# Antibody variants against a phage head-tail adapter protein

A lone tryptophan, set on a strand among valines and acidic side chains, marked the site on the phage head-tail adapter protein that this antibody Fv faced. All structures and binding effects here were computed with a model, not measured.

Target: MDQIFEILKYDKTTVKNDLGQYVASYIPNGSFKGWLDMLGGNETIDQKAITANSTHVIVSPDINAQVTIADHVTYNGQVYEVTFVDNPVNINHHLEIYLKKVV

Starting design: VH: QVQLVQSGAEVKKPGSSVKVSCKASGYNFRLGETSWVRQAPGQGLEYLGYIVPMVDLANYNEKFKGRVTITADKSTSTAYMELSSLRSEDTAVYYCARALRLSLYDDYKEVWGQGTMVTVSS VL: DVVMTQSPLSLPVTLGQPASISCRSSQSLLYNDGTNALNWFQQRPGQSPRRLIYKASNRLSGVPDRFSGSGSGTDFTLKISRVEAEDVGVYYCMQELQNPETFGQGTKLEIK

Computed backbone of the complex, before any changes:
Amino acid sequence: MDQIFEILKYDKTTVKNDLGQYVASYIPNGSFKGWLDMLGGNETIDQKAITANSTHVIVSPDINAQVTIADHVTYNGQVYEVTFVDNPVNINHHLEIYLKKVV
Amino acid sequence: QVQLVQSGAEVKKPGSSVKVSCKASGYNFRLGETSWVRQAPGQGLEYLGYIVPMVDLANYNEKFKGRVTITADKSTSTAYMELSSLRSEDTAVYYCARALRLSLYDDYKEVWGQGTMVTVSS
Amino acid sequence: DVVMTQSPLSLPVTLGQPASISCRSSQSLLYNDGTNALNWFQQRPGQSPRRLIYKASNRLSGVPDRFSGSGSGTDFTLKISRVEAEDVGVYYCMQELQNPETFGQGTKLEIK
């Protein structure tokens, strides 16, 4: 079952405050399909950085999804911060997009 | 220890089906990818397809379109490959493998099952 | 499908001497990140295959440094600097740029 995720690209070059200084913002940057699931304790094997920061993962067949570290992803009204993006087969089978839930 | 253990050898008649199991242990079977490759006697390697068990995402070599089905049972950490409408040309050793996984911190080693001989004869 | 062609198909080598295996693809294996989606596998007699080299030139951990891969685009080479008895087996190149993944015919390395 495919889920559709909206990308919010981290940007510090577009939005300015009243003093003309650029500020951090999250700009819509398309969508991609995939499947979201929670990370369990056993998903910590051999991926220490992922374990430290991630609560969820998206497995996506959209290998060209324009999602990177520091972007946000939204689904069903919930916002997630992208912590890591991996192509675990090292070729175009799928992406694993590691996420931290933003409360 | 990481290992993949496959089901035993099978002898099948043309037109029937075979389902080979591949039980994983020692790693997170749900996250990642399991691949299937076959090798006819005295011949080279041929890729069949793969599955990502977490989301039941499977993909197949078009050559086997409609004849191959790859599934996974997350509760038993077991992948399955089923090949239908068997022909004598399907006689081969069938391997499952944990796909190579590269990360910033580790080179996650590829691991292969021991192989399952499937013989298709009249 | 991407066709992978190996030469030679049979390679008798004297112990301690170098060996070289060629692999050619029917189309470029260069990926958009500048790497080549070409792998080398070893299959010892009676054993399952084992990956030695990924991305044309990167040796996996535990693979002896006498094995090296080179090449780009359509032409790739696996070299063994000093062949040892344990190196006997069949060597396959494999592309992972396009579905389905495809293997070369194999090169049988033997000690003469």

Numbering is sequential along each chain. H: and L: mark the antibody's heavy and light chains, and unprefixed residues belong to the target. At the start, CDR-H2 covered Trp35, Val57 and Val59, H:Arg30 paired with Asp37 and Glu43, and the light chain met the loop from Asn90 to His93.

## Variant 1: H:N28I + H:V55I + H:R101P + H:L102Y

H:Asn28 had hydrogen-bonded to Glu43, and H:Val55 lay against Trp35 and Val59. In CDR-H3, H:Arg101 bonded to Glu96 and Tyr98, while H:Leu102 grazed Pro88 and Asn90. Predicted affinity rose, making this the running best.

The pose shifted. H:Tyr102 settled against Ile50 and Phe84, its backbone bonding to Asp86, and H:Ile55 kept the valine's partners. The added burial may have outweighed the polar bonds lost at H:28 and H:101, though no replacement was isolated.

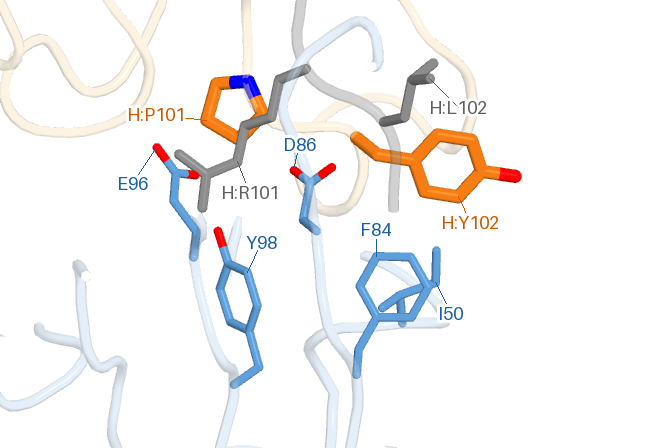
H:R101P + H:L102Y near Ile50, Phe84 and Asp86, with the old binder overlaid on the new pose, old side chains gray, new ones orange and target residues blue. In every panel, a dashed line is a polar contact in that particular model; a bond that most other predictions lack is treated as absent in the text.

## Variant 2: H:M54L + H:P101R

H:Met54 in CDR-H2 had covered Trp35, Asp37, Val57 and Val59, while H:Pro101 hardly reached the target. The pair was predicted to be neutral and was not kept. In a shifted pose, H:Arg101 formed salt bridges with Asp86 and Glu96, but H:Leu54 missed Val57 and H:Tyr102 left Ile50. Gains and losses plausibly cancelled.

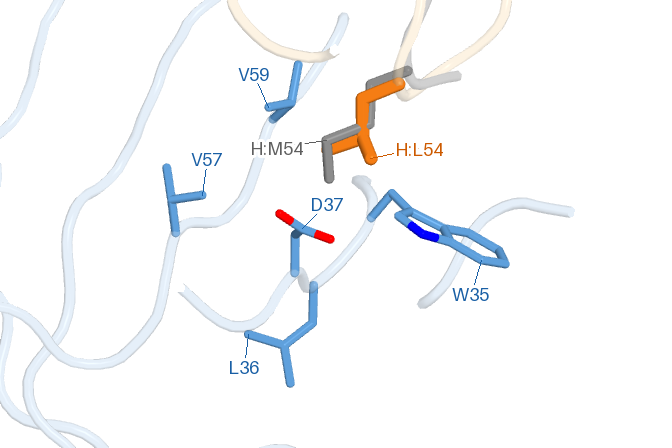
H:M54L beside Trp35, Asp37, Val57 and Val59.

## Variant 3: H:L31I + H:P101R + H:Y102L

H:Leu31 in CDR-H1 had rested on Val57 and Glu96, H:Pro101 skimmed Asp86, and H:Tyr102 covered Ile50 and Phe84. Predicted binding was stronger, and all three replacements entered the running best.

H:Ile31 added Val59, and H:Leu102 met Asp46. H:Arg101 lay along Phe84, paired with Asp86 and made a backbone hydrogen bond to Gln47. Arginine's nonpolar stem and charged tip suit an aromatic ring beside an acid, although the credit could not be divided.

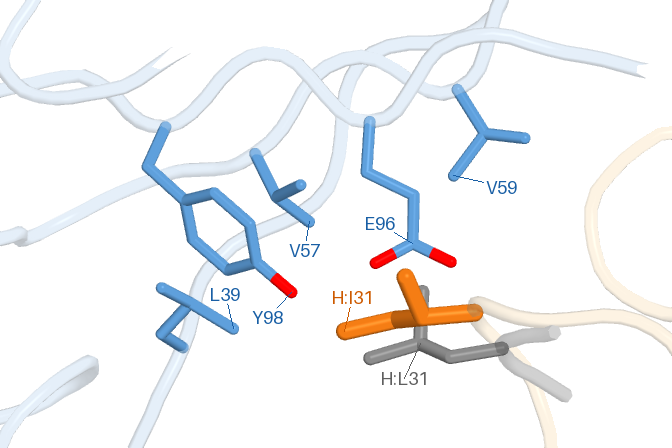
H:L31I among Val57, Val59 and Glu96.

## Variant 4: H:R30Y + H:G32E + L:E96R

H:Arg30 had held Asp37, Glu43 and the Met38 backbone. H:Gly32 sat just within reach of His94 and Glu96, and L:Glu96 touched Ile91. Predicted affinity fell sharply, and no reliable pose emerged. Removing a cation and adding an anion in CDR-H1 probably suited this acidic patch poorly.

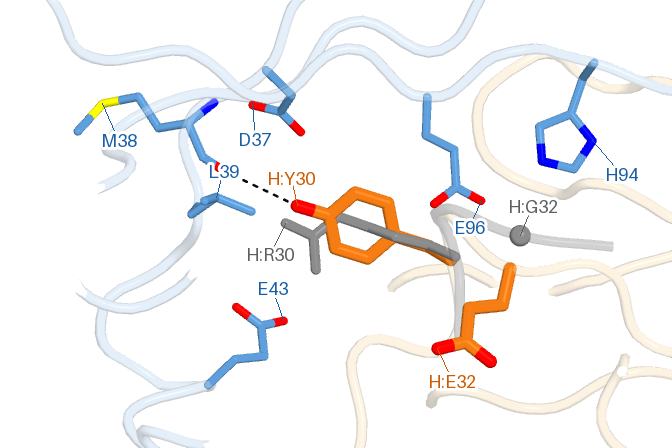
H:R30Y + H:G32E with Asp37, Glu43, His94 and Glu96.

## Variant 5: H:R30I + H:I55V + H:Y108A

Besides the salt-bridging H:Arg30, this changed H:Ile55, on Val59 and Pro61, and H:Tyr108, which packed and hydrogen-bonded along Asp86 to Val89. The combination was predicted to be strongly deleterious. The antibody could not be placed with confidence, perhaps because two polar anchors vanished together.

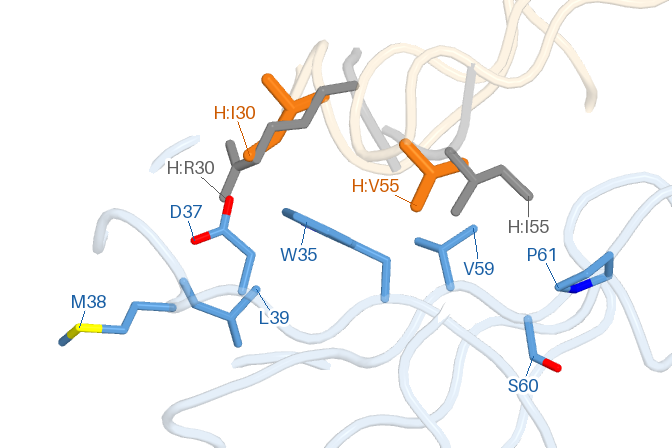
H:I55V + H:R30I with Asp37, Met38, Val59 and Pro61.

## Variant 6: H:E33H + H:Y50N + H:L102Y + H:Y108I

H:Glu33 and H:Tyr50 had met His93, H:Leu102 touched Asp46, and H:Tyr108 lined Asp86 to Val89. This set was expected to hurt. H:Asn50 hydrogen-bonded to His93, but the pose moved, putting H:Tyr102 on Pro88 to Asn90 and H:Ile108 on Gln47. The new tyrosine apparently did not replace the old one's hydrogen bonds.

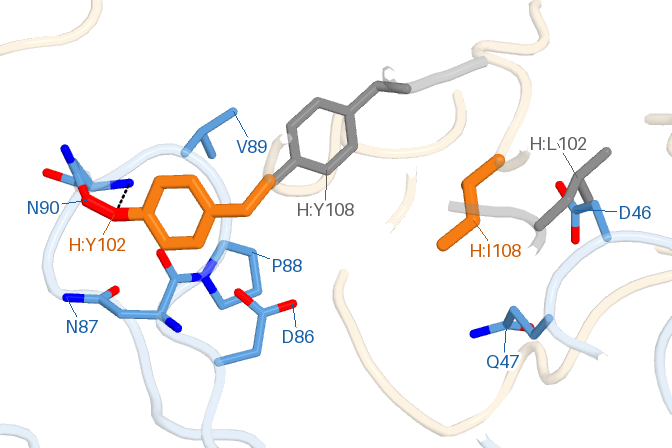
H:L102Y + H:Y108I near Gln47, Pro88 and Val89, with the old binder overlaid on the new pose.

## Variant 7: H:R30D + H:Y108M

H:Arg30 had bridged Asp37 and Glu43, and H:Tyr108 had bonded to Asp86 and the following backbone. Predicted binding was much weaker, with no dependable pose. Aspartate would be expected to repel those acids, and methionine lacks tyrosine's hydroxyl.

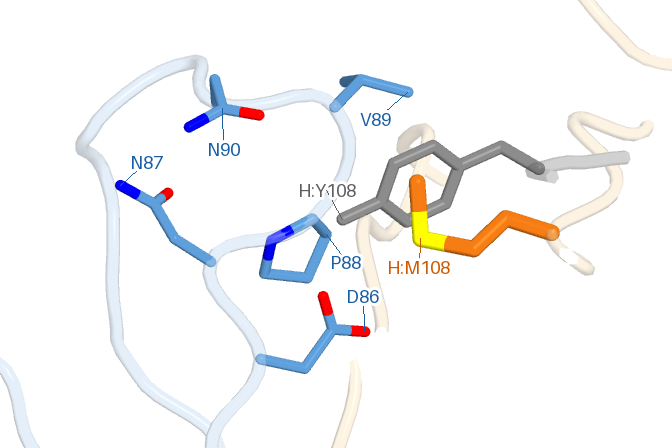
H:Y108M overlaid on the earlier pose, beside Asp86 to Asn90.

## Variant 8: H:Y27W + H:I55M

H:Tyr27 had leaned on Gln47, and H:Ile55 on Val59 and Pro61. Predicted affinity scarcely changed, so variant 3 remained the running best. H:Met55 also reached Trp35 and Ser60, a gain possibly offset as H:Trp27 only brushed the target and H:Arg30 lost Glu43.

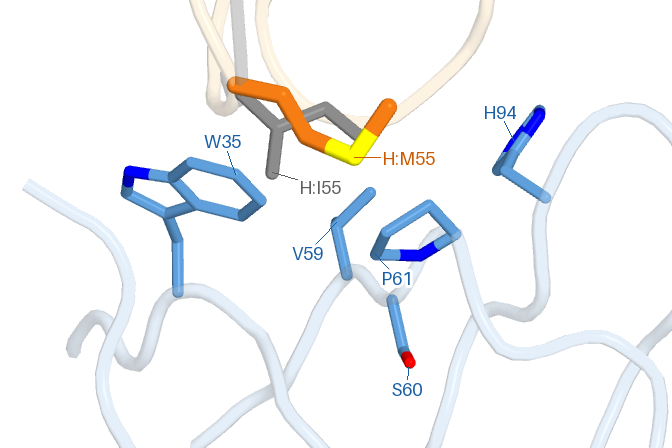
H:I55M against Trp35, Val59, Ser60 and Pro61.

## Variant 9: H:I31L + H:R101N + H:L102F

H:Ile31 had contacted Val57, Val59 and Glu96, H:Arg101 had engaged Gln47, Phe84 and Asp86, and H:Leu102 had touched Asp46. The variant was far inferior by the score. H:Leu31 retained only Val57, H:Asn101 turned to Pro88 and Glu96, and H:Phe102 made a backbone bond to Asp86. Thinner packing and the missing salt bridge were likely causes.

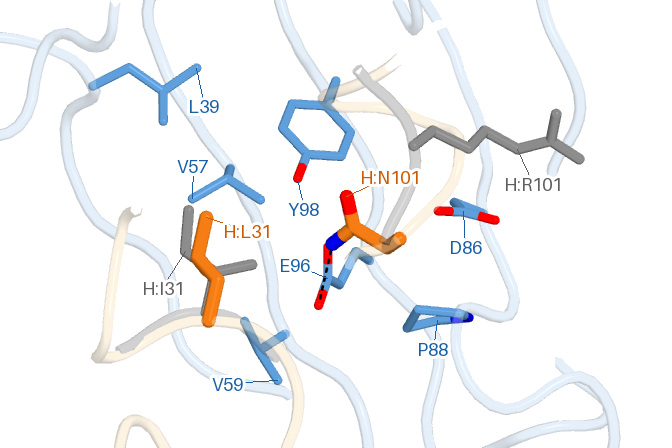
H:I31L + H:R101N with Val57, Val59, Asp86 and Glu96.

## Variant 10: H:R30K + H:G32Y + H:E33F

In CDR-H1, H:Arg30 had gripped its acids, H:Gly32 lay near His94, and H:Glu33 hydrogen-bonded to His93. Predicted affinity dropped steeply, leaving the pose uncertain. Keeping a positive charge was not enough here, and two new rings may have crowded the loop.

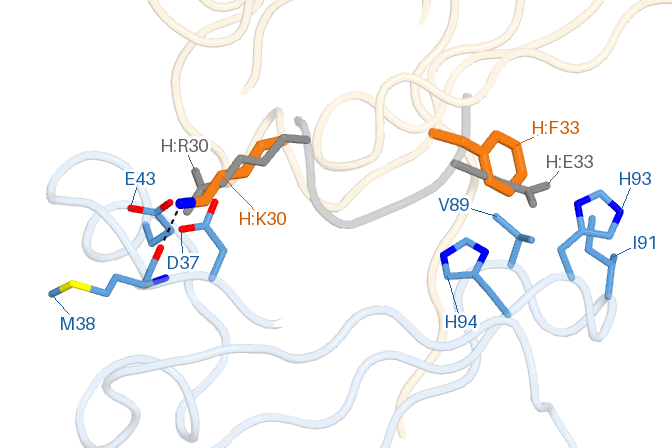
H:R30K + H:E33F with Asp37, Glu43, His93 and His94.

## Variant 11: H:G32N + L:E101H

H:Gly32 had grazed His94 and Glu96, while L:Glu101 in CDR-L3 hydrogen-bonded to His93. The pair was predicted to be deleterious. In the altered pose, H:Asn32 found no stable partner and L:His101 only skimmed Ile91 and His93. Either the added bulk or the lost bond could have been responsible.

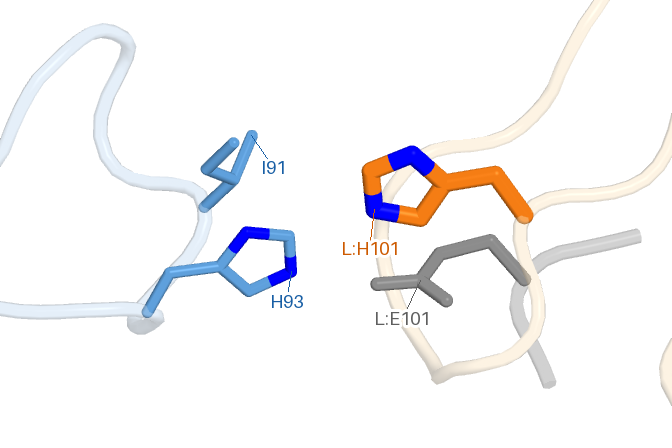
L:E101H beside Ile91 and His93.

## Variant 12: H:G26Y + H:E33I + H:M54F + H:R98H

H:Gly26 had shared a backbone hydrogen bond with Asp46, H:Glu33 bonded to His93, and H:Met54 covered the Trp35 patch. H:Arg98 had no lasting target contact. Modelled binding was far weaker. Without a trustworthy pose, the cause stayed unresolved.

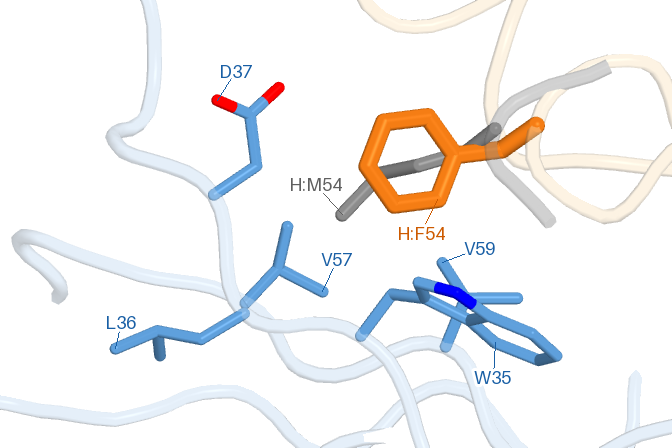
H:M54F with Trp35, Asp37, Val57 and Val59.

## Variant 13: H:Y27R + H:I31K + H:L100T + L:Y31Q

H:Tyr27 and, faintly, H:Leu100 had touched Gln47. H:Ile31 sat on Val57 and Val59, and L:Tyr31 on Asn92. These replacements were expected to hurt badly, and gave no convincing pose. Burying a lysine against valines was one plausible cost.

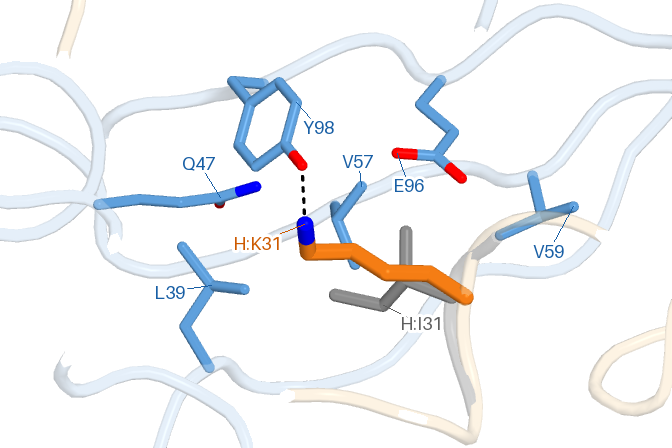
H:I31K with Val57, Val59, Glu96 and Tyr98.

## Variant 14: H:G32E

H:Gly32, at the edge of contact with His94 and Glu96, was changed alone. Predicted affinity fell. The glutamate gained no steady partner, and the pose shifted, costing H:Ile28 its backbone bond to Gln47. Since uncharged asparagine had accompanied a similar shift, limited room or a backbone preference for glycine seemed likelier than repulsion alone.

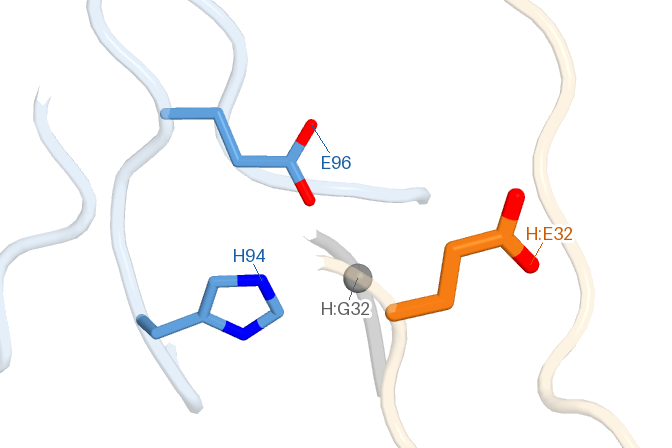
H:G32E near His94 and Glu96.

## Variant 15: H:M54L

H:Met54 still spanned Trp35, Asp37, Val57 and Val59. Leucine alone was predicted to be beneficial, giving a new running best. It kept all those partners except Val57, while H:Arg30 packed against Asp37 and H:Ile31 traded Val57 for Tyr98. The shorter side chain may have let its neighbours settle. In neutral variant 2, the same replacement had come with H:P101R and a different background.

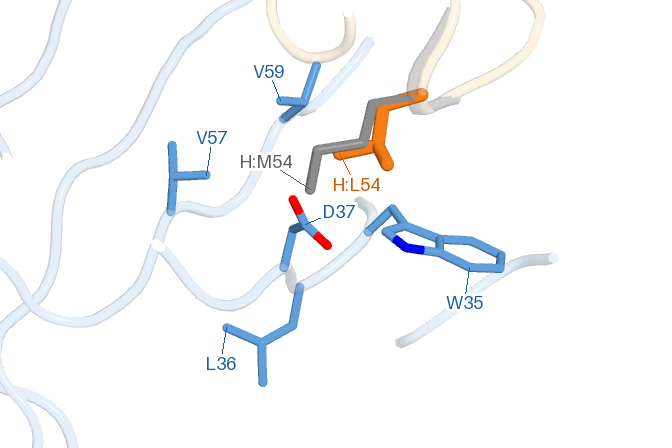
H:M54L facing Trp35, Asp37 and Val59.

## Variant 16: H:L54D + L:E96S

H:Leu54 had lain on Trp35, Asp37 and Val59, and L:Glu96 on Ile91. Predicted binding strengthened, and both replacements joined the running best. H:Asp54 kept Trp35 and Val59, L:Ser96 kept Ile91, and L:Tyr54 gained Asn90. The contacts did not readily explain this result, since H:Asp54 put a like charge near Asp37, and neither replacement was tested alone.

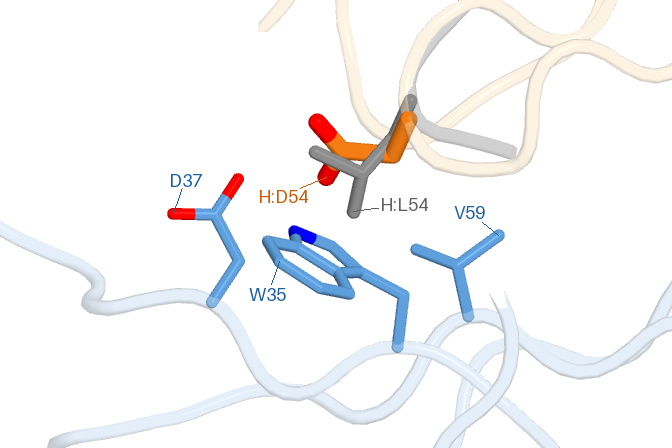
H:L54D beside Trp35, Asp37 and Val59.

## Variant 17: H:Y27P

H:Tyr27 had rested against Gln47. Proline was predicted to be highly deleterious. It touched Glu43 instead, and the backbone bonds from H:Gln1 and H:Gly26 to Asp46 disappeared. Its constrained ring probably bent CDR-H1 out of register with that target loop.

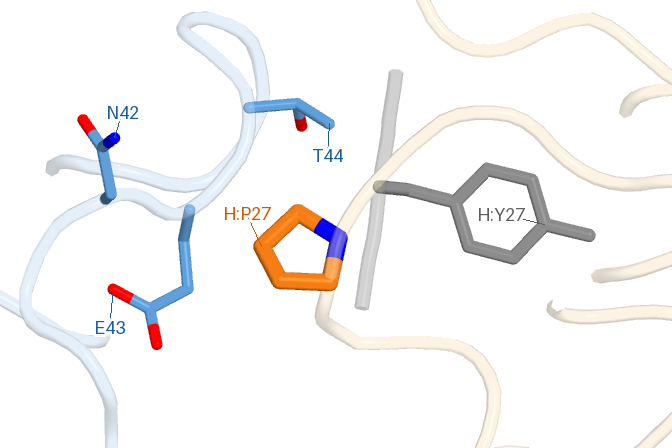
H:Y27P near Asn42, Glu43 and Thr44, with the old binder overlaid on the new pose.

## What the predictions favored

Variant 16 was best overall and far superior to the start by the score. It carried H:N28I + H:L31I + H:M54D + H:V55I + L:E96S.

Final design: VH: QVQLVQSGAEVKKPGSSVKVSCKASGYIFRIGETSWVRQAPGQGLEYLGYIVPDIDLANYNEKFKGRVTITADKSTSTAYMELSSLRSEDTAVYYCARALRLSLYDDYKEVWGQGTMVTVSS VL: DVVMTQSPLSLPVTLGQPASISCRSSQSLLYNDGTNALNWFQQRPGQSPRRLIYKASNRLSGVPDRFSGSGSGTDFTLKISRVEAEDVGVYYCMQSLQNPETFGQGTKLEIK

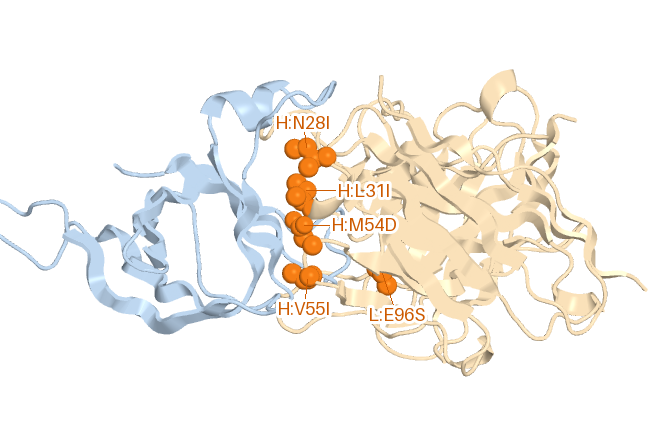
The final complex, with the target pale blue, the binder pale orange and side chains differing from the start as orange spheres.

The predictions favored arginines facing the target's acids: H:Arg30 at Asp37 and Glu43, and H:Arg101 at Asp86. They also favored branched nonpolar side chains at H:31 and H:55 over the valines, tyrosine at H:108 along Asp86 to Val89, and glutamates at H:33 and L:101 bonding to His93. These preferences were inferred from combined replacements.

Single replacements supported glycine at H:32 and leucine over methionine at H:54, where aspartate also served alongside L:Ser96. The changes to avoid were losing H:Arg30 or H:Tyr108, adding a side chain at H:32, and placing proline at H:27, beside the backbone bonds to Asp46.